The target was a protein from Clostridium that contains a resolvase/invertase-type recombinase catalytic domain.

Target sequence: MININGKISIYIRKENKLENLKTGYGRLQWLKYELEDNKETVNIFVDEYKKCSKMIELIKEIKEGSIDNLLIWSIDDIDKDYVAELANVITKYEIPIISFCESSSWINHVINESIKVA

The starting design was a minibinder of 67 residues: FVESFRRIHAKVAARVGTREELAELVAVSESFLRSAAKQPGYMSADERQYVAQLREQVRQFKEQLAQ

Predicted structure:
């Protein structure tokens, strides 16, 4: 179930060193358009290319109860080394995940397969 | 997924006026298309048709940018 009354957090990671997510036309702006009518507080986690420091912070905040819903651009933004850990914590704490680029069936399939690896 | 992309794409495409803006629209569209290519069994016929149309549009825009 999607918690539409909860706070929505965004996680996105640059796809290359030159990507500028602060433009009015970039992937982050498209996620903001998706949330255009949502008046809830939005936390935005942006990792640099091949970095995971914000993913680590996101996982910590999920464990602390500060995250109600997670919006990502694509599962490909999630570092392969952290996919299983993220899948486990969002499942344990019942955090709905929404991907802009994946169907809900597909993203939930990926999450369920990642839990089995753990 | 496709519905959200289609809606926002129409908004962004209507505002694109420069070569740099077009290049960015192409890059975002290509990111979306890479993910869609991994999901053919999780898409409806209408969604697959839209993705095919988008793929052709992106190809045409890339030709335009190459000139």
């Amino acid at each position: 179930m999607i918690n539409i009354n909860g706070k929505i957090s965004i996680y996105i990671r640059k796809e290359n060193k030159l990507e500028n997510l602060k433009t009015g036309y970039g992937r982050l702006q498209w996620l903001k358009y998706e949330l255009e009518d949502n008046k809830e507080t939005v936390n935005i986690f942006v990792d640099e290319y091949k970095k995971c420091s914000k993913m680590i912070e996101l996982i910590k905040e999920i464990k602390e109860g500060s995250i109600d819903n997670l919006l990502i651009w694509s599962i490909d933004d999630i570092d392969k080394d952290y996919v299983a850990e993220l899948a486990n914590v969002i499942t344990k704490y019942e955090i709905p995940i929404i991907s802009f680029c994946e169907s809900s069936s597909w993203i939930n399939h990926v999450i369920n397969e990642s839990i089995k690896v753990a | 997924f496709v519905e959200s992309f289609r809606r926002i794409h129409a908004k962004v495409a209507a505002r694109v006026g420069t070569r740099e803006e077009l290049a960015e629209l192409v890059a975002v569209s290509e990111s979306f298309l890479r993910s869609a290519a991994k999901q053919p069994g999780y898409m409806s016929a209408d969604e697959r048709q839209y993705v095919a149309q988008l793929r052709e549009q992106v190809r045409q825009f890339k030709e335009q940018l190459a000139q």

The site on the target combined a helical face bearing W30, Y33 and E34 with loops around Y25, W73 and F100 to S103. The binder met it mainly with its first two helices. All structures and binding effects described here were computed, and experiments would be needed to confirm them. Each candidate carried one or two swaps and was compared with the baseline, the best design up to that point.

## Candidate 1: F1N

When F1N was put into the binder, predicted affinity rose sharply. At the binder's N-terminus, phenylalanine had rested against the target's C101, E102 and S103. With asparagine there, the residue instead formed main-chain hydrogen bonds with the target's F100 and C101. The smaller side chain probably let the two backbones approach and pair. This candidate became the baseline.

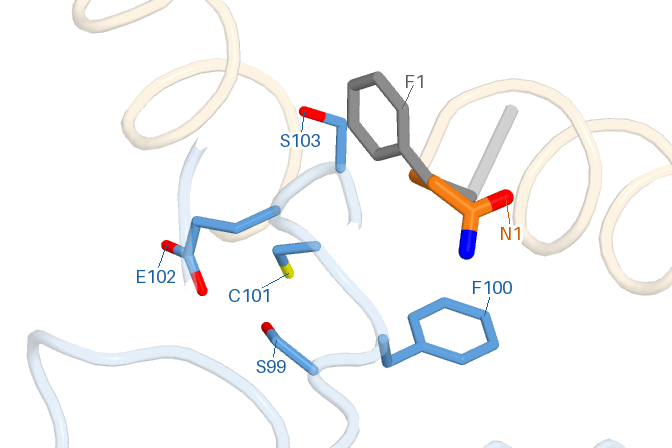
F1N beside the target's S99 to S103, with the old side chain in gray, the new one in orange and target residues in blue. These views use one predicted model apiece and draw its polar contacts as dashes; the discussion ignores those that don't recur across predictions.

## Candidate 2: R7K

The predicted effect of R7K on binding was neutral. Arginine in the binder's first helix had formed a salt bridge with the target's E34, which lysine hardly reached, while binder I8 gained contact with that glutamate. The bridge seemed dispensable, at least with a positive charge still nearby. The baseline kept R7.

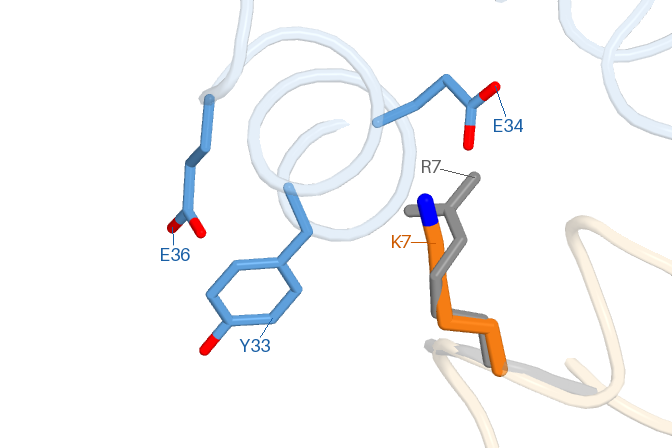
R7K with the target's Y33, E34 and E36.

## Candidate 3: N1D

N1D was predicted to impair binding. Aspartate kept the main-chain hydrogen bond to the target's F100 but lost the one to C101. It is nearly the same shape as asparagine, so its negative charge, brought near the target's E102, was a plausible cause. N1 stayed.

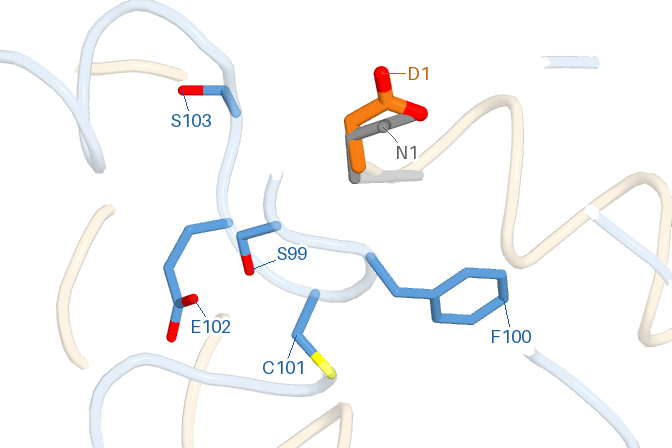
N1D with the target's loop around F100, C101 and E102.

## Candidate 4: V28I and Y42M

The variant with V28I and Y42M was modelled as a worse binder than the baseline. In the second helix, isoleucine touched the same target residues as valine had: G26, R27, W30 and W73. In the following loop, methionine took over tyrosine's contacts with the target's S105 and W106. Farther away, binder E21 lost its hydrogen bond to the target's Y25. The contacts did not reveal which swap was responsible, and neither was kept.

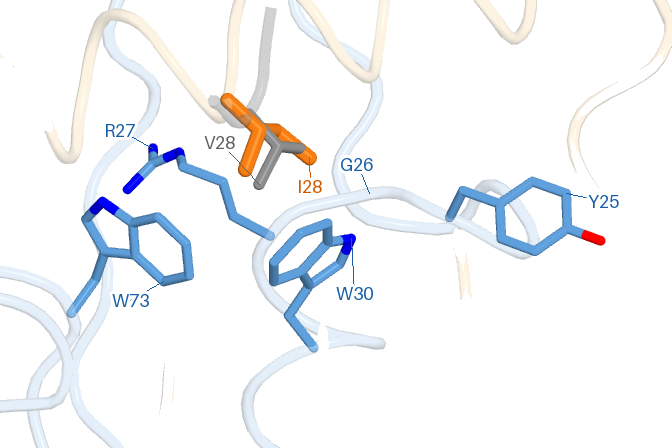
V28I among the target's G26, R27, W30 and W73.

## Candidate 5: S4V and F5V

With S4V and F5V in the binder's first helix, computed affinity fell. Valine at position 4 touched the target's E34 and F100 but could not reproduce serine's hydrogen bond to E34. Valine at position 5 still met F100 but no longer reached the target's W30, as phenylalanine had. Either loss could have mattered, as could valine's modest helix propensity. Both swaps were dropped.

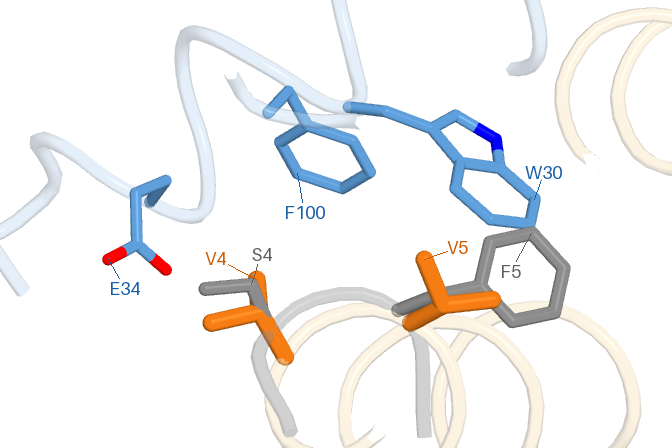
S4V and F5V with the target's W30, E34 and F100.

## Candidate 6: I8L and Q39R

The modelled effect of I8L with Q39R was negative. Leucine retained isoleucine's contacts with the target's W30, Y33 and F100 and added E34, but binder K11 and V12 lost touch with Y33. In the second helix, arginine kept glutamine's hydrogen bond to the backbone of the target's C101 and lost the one to S103. The two effects could not be separated, and the baseline stood.

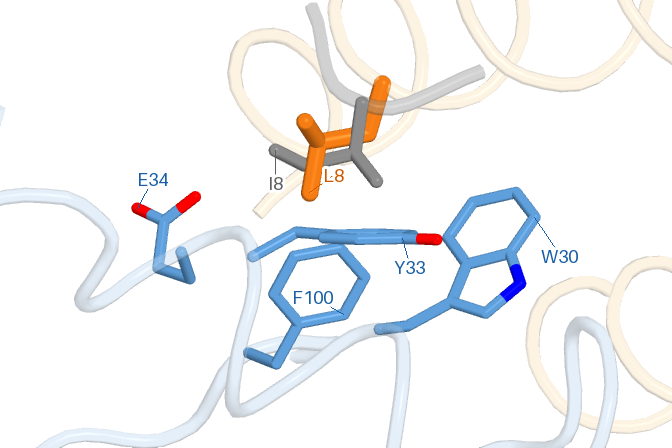
I8L with the target's W30, Y33, E34 and F100.

## Candidate 7: H9F and L25H

Together, H9F and L25H probably improved binding, according to the prediction. These positions, one on each of the first two helices, both lay against the target's W30 before and after the swaps. Phenylalanine and histidine may have offered the indole ring a better-fitting pair of flat surfaces, though this candidate could not divide the credit. Binder E24 also gained a hydrogen bond to the backbone of the target's G26, and binder Y42 reached the target's H109. Both swaps entered the baseline.

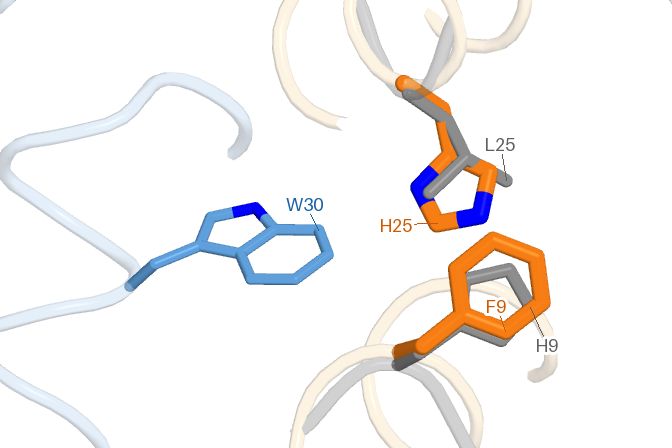
H9F and L25H beside the target's W30.

## Candidate 8: S4R

The S4R variant was predicted to be a far worse binder than the baseline. Where serine had hydrogen-bonded to the target's E34, arginine formed a salt bridge and also bonded to the target's backbone at S99 and F100. Binder N1, however, lost its main-chain pairing with F100 and C101. The long side chain apparently displaced an interaction worth more than those it added. S4 was retained.

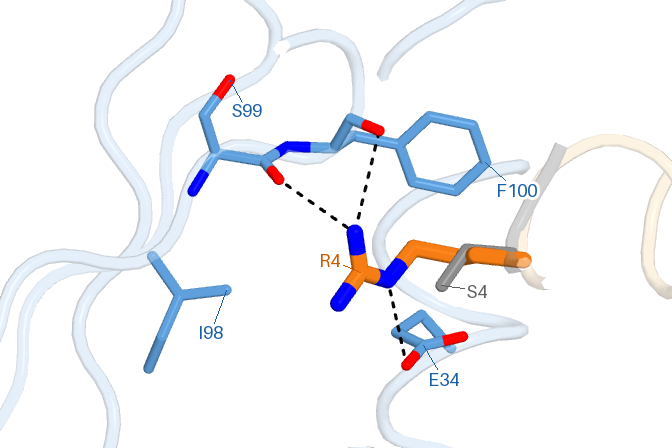
S4R with the target's E34, I98, S99 and F100.

## Candidate 9: E21D and S35N

When E21D and S35N were introduced into the second helix, predicted affinity fell steeply. Aspartate, like glutamate, touched and hydrogen-bonded to the target's Y25. Asparagine gave up serine's hydrogen bond to the target's E102 for one to S74, and it also touched C101. These modest changes did not explain so large a drop. Neither swap was carried forward.

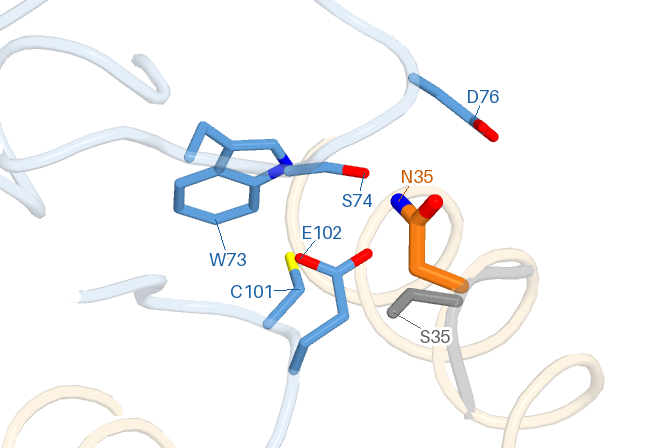
S35N with the target's W73, S74, D76, C101 and E102.

## Candidate 10: A13L

The computed effect of A13L on binding was positive. Neither alanine nor leucine at this position in the first helix made a lasting contact with the target. Nearby, however, binder R15 gained a hydrogen bond to the backbone of the target's G24 and settled against its Y25. Leucine may have acted indirectly, by steadying the end of the helix. It joined the baseline.

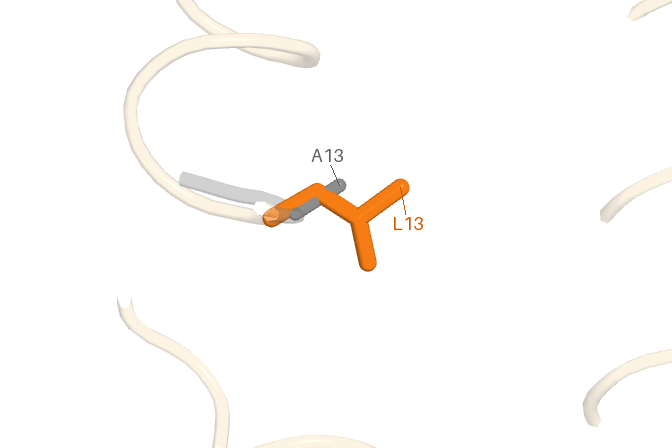
A13L, with no target residue near enough to be drawn.

## Candidate 11: E21L and K38W

E21L with K38W was expected to impair binding severely. Leucine still lay against the target's Y25 but could not hydrogen-bond to it as glutamate had. Tryptophan, later in the second helix, gave up lysine's salt bridge with the target's D76 and only grazed C101. Binder R15 also lost its hydrogen bonds to the target's G24 and Y25. Both swaps replaced a polar partner with a hydrophobic group, so either could have been costly. Both were discarded.

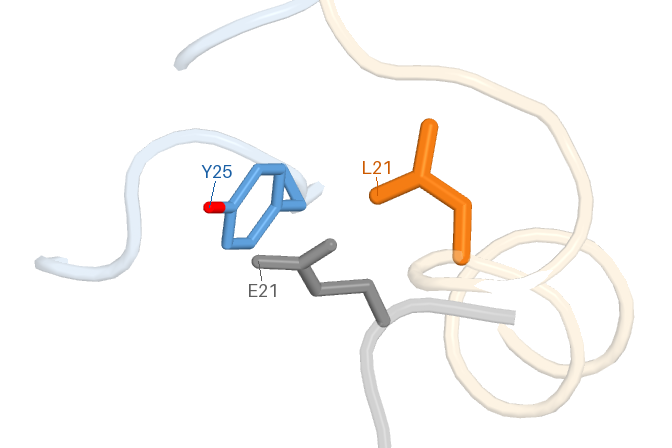
E21L beside the target's Y25.

## Candidate 12: S35N

Carrying S35N alone, the design was modelled to bind about as well as the baseline. Asparagine again traded the hydrogen bond to the target's E102 for one to S74 and a contact with C101, apparently an even exchange. This pointed to E21D as the likelier cause of the loss in candidate 9, although the baseline had since acquired A13L. S35 remained.

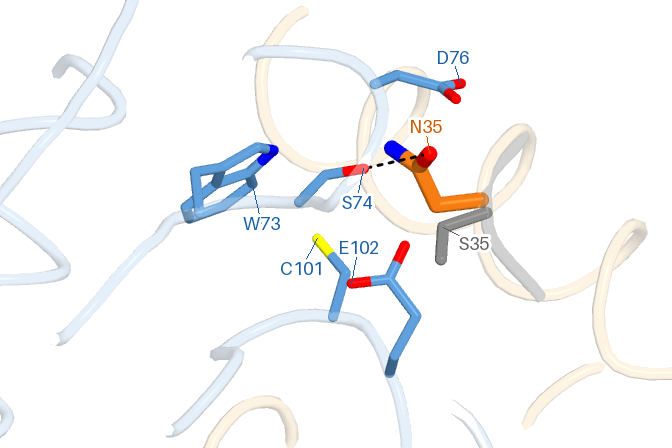
S35N with the target's S74, C101, E102 and their neighbors.

## Candidate 13: N1F

When N1F restored the original first residue, computed affinity fell. Phenylalanine returned to lying against the target's C101, E102 and S103, and the main-chain hydrogen bonds to F100 and C101 disappeared. Binder S4 also lost contact with F100. The reversal supported the view that backbone pairing suited this loop better than an aromatic contact, and N1 was kept.

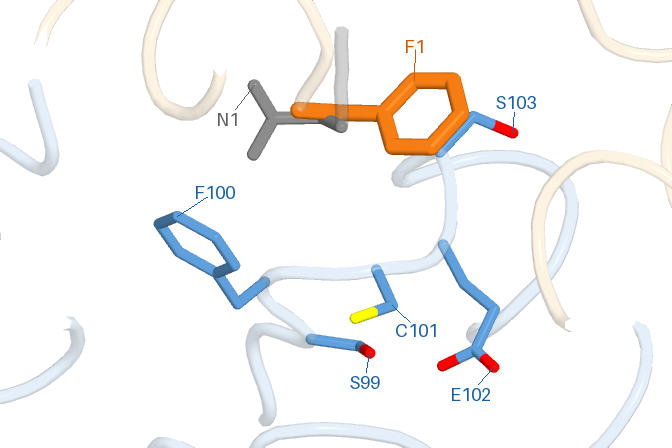
N1F along the target's S99 to S103.

## Candidate 14: S35K

The predicted effect of S35K was neutral. In place of serine's hydrogen bond to the target's E102, lysine formed salt bridges with the target's E15 and D76 and touched S74 and C101. Those acids already had partners in binder R34 and K38, and the cost of desolvating and ordering a lysine may have offset any gain. The baseline was unchanged.

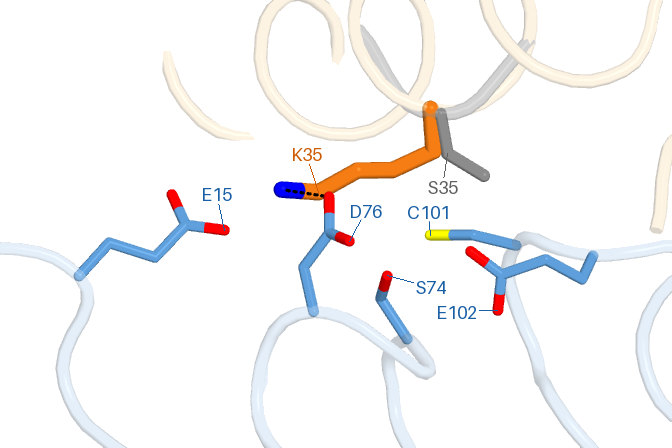
S35K with the target's E15, S74, D76, C101 and E102.

## Candidate 15: S4A

S4A was predicted to weaken binding. Alanine preserved the contact with the target's F100 but lacked the hydroxyl that had bonded to its E34, and no other contact changed. Taken with the valine and arginine variants, this suggested that position 4 needed to be both small and able to donate a hydrogen bond. Serine stayed.

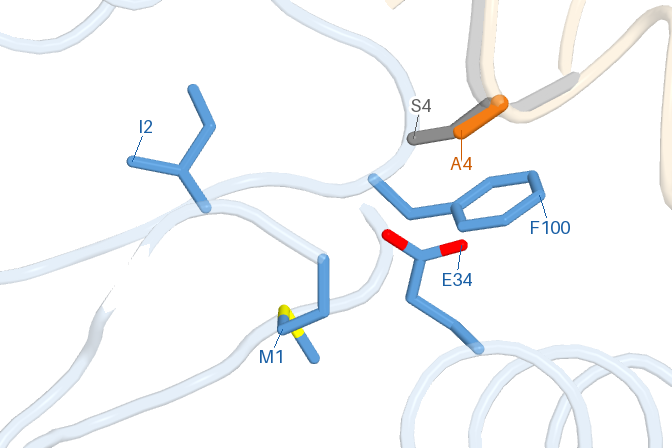
S4A with the target's M1, I2, E34 and F100.

## Candidate 16: R15A

The R15A variant was computed to be a worse binder than the baseline. From the end of the first helix, arginine had lain against the target's Y25 and Y33 and hydrogen-bonded to Y33 and the backbone of G24. Alanine kept only the main-chain bond to Y25. Arginine's length and polar tip probably both served this tyrosine-lined patch, and it was retained.

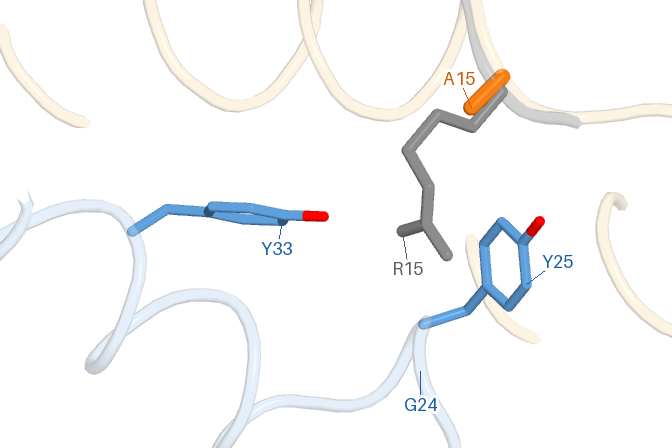
R15A with the target's G24, Y25 and Y33.

## Candidate 17: H25L

With H25L returning leucine to the second helix, modelled affinity fell. Both side chains touched the target's W30, but with leucine, binder R15 lost its hold on the target's G24 and Y25. Histidine thus seemed to help position neighboring contacts. It had probably contributed to the gain in candidate 7, while the share of F9 remained unknown. H25 stayed.

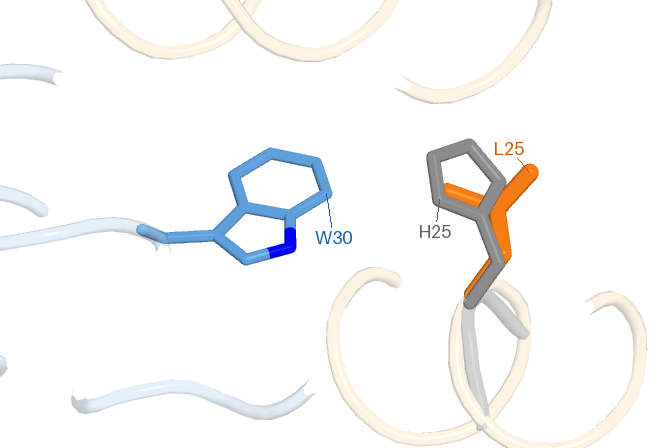
H25L beside the target's W30.

## Candidate 18: I8F

The predicted effect of I8F on binding was strongly negative. Phenylalanine touched the target's W30, Y33 and F100, as isoleucine had, and also met E34, while binder K11 lost contact with Y33. The rigid ring was probably too bulky for the space among the target's aromatic side chains. The swap was not adopted.

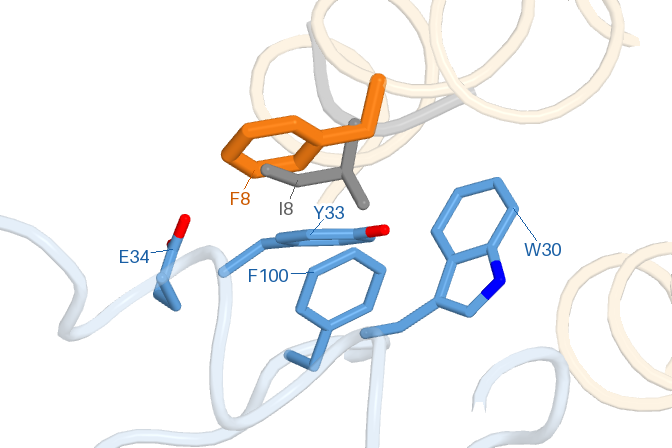
I8F among the target's W30, Y33, E34 and F100.

## Candidate 19: I8D

I8D was expected to impair binding greatly. Of isoleucine's aromatic partners on the target, aspartate kept only W30, losing Y33 and F100, and it placed a negative charge close to the target's E34. Lost hydrophobic contact and charge repulsion were the likely causes. The baseline kept I8.

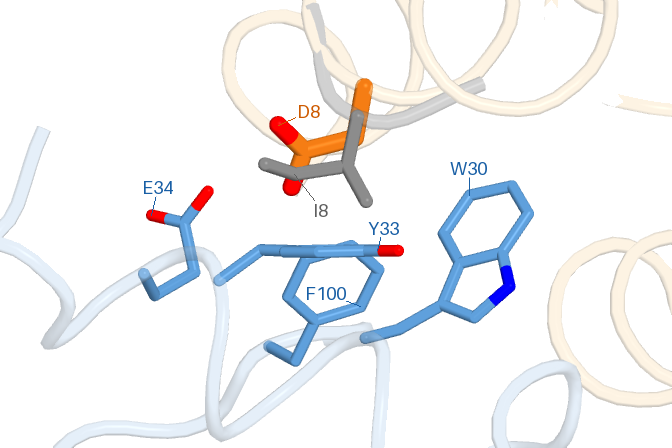
I8D with the target's W30, Y33, E34 and F100.

## The resulting design

The best design overall was candidate 10, which carried F1N, H9F, A13L and L25H. It was predicted to bind far better than the starting design, with a confidently modelled interface.

Final sequence: NVESFRRIFAKVLARVGTREELAEHVAVSESFLRSAAKQPGYMSADERQYVAQLREQVRQFKEQLAQ

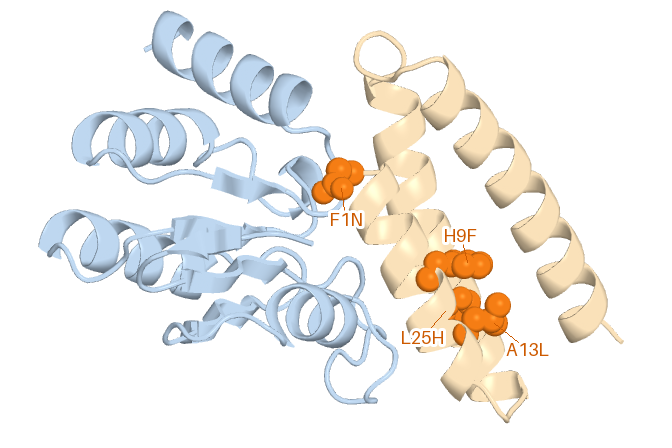
The final complex, with the target in pale blue, the binder in pale orange and the side chains that differ from the start as orange spheres.

## What the target wanted

The predictions favored a close fit around the target's W30, Y33 and F100. Binder position 8 did best with isoleucine, hydrophobic and moderate in size, while F5, F9, V12, H25 and V28 completed the cover over W30. Histidine was preferred to leucine at binder position 25, and leucine to alanine at position 13, outside the interface.

Around this core, the predictions favored well-placed polar groups. A neutral asparagine at binder position 1 allowed backbone pairing with the target's F100 and C101, a small serine at position 4 bonded to its E34, and a long arginine at position 15 engaged its G24, Y25 and Y33. Binder E21, K38, Q39 and Y42 appeared worth keeping, though they were changed only in paired swaps. Binder position 7 tolerated lysine, and position 35 accepted serine, asparagine or lysine.

The models argued against a bulky or acidic residue at binder positions 1 and 8, a long side chain or a missing hydroxyl at position 4, and a shortened side chain at position 15. Added salt bridges did not in themselves improve predicted binding, and they were best avoided where they disturbed the backbone pairing at the binder's N-terminus.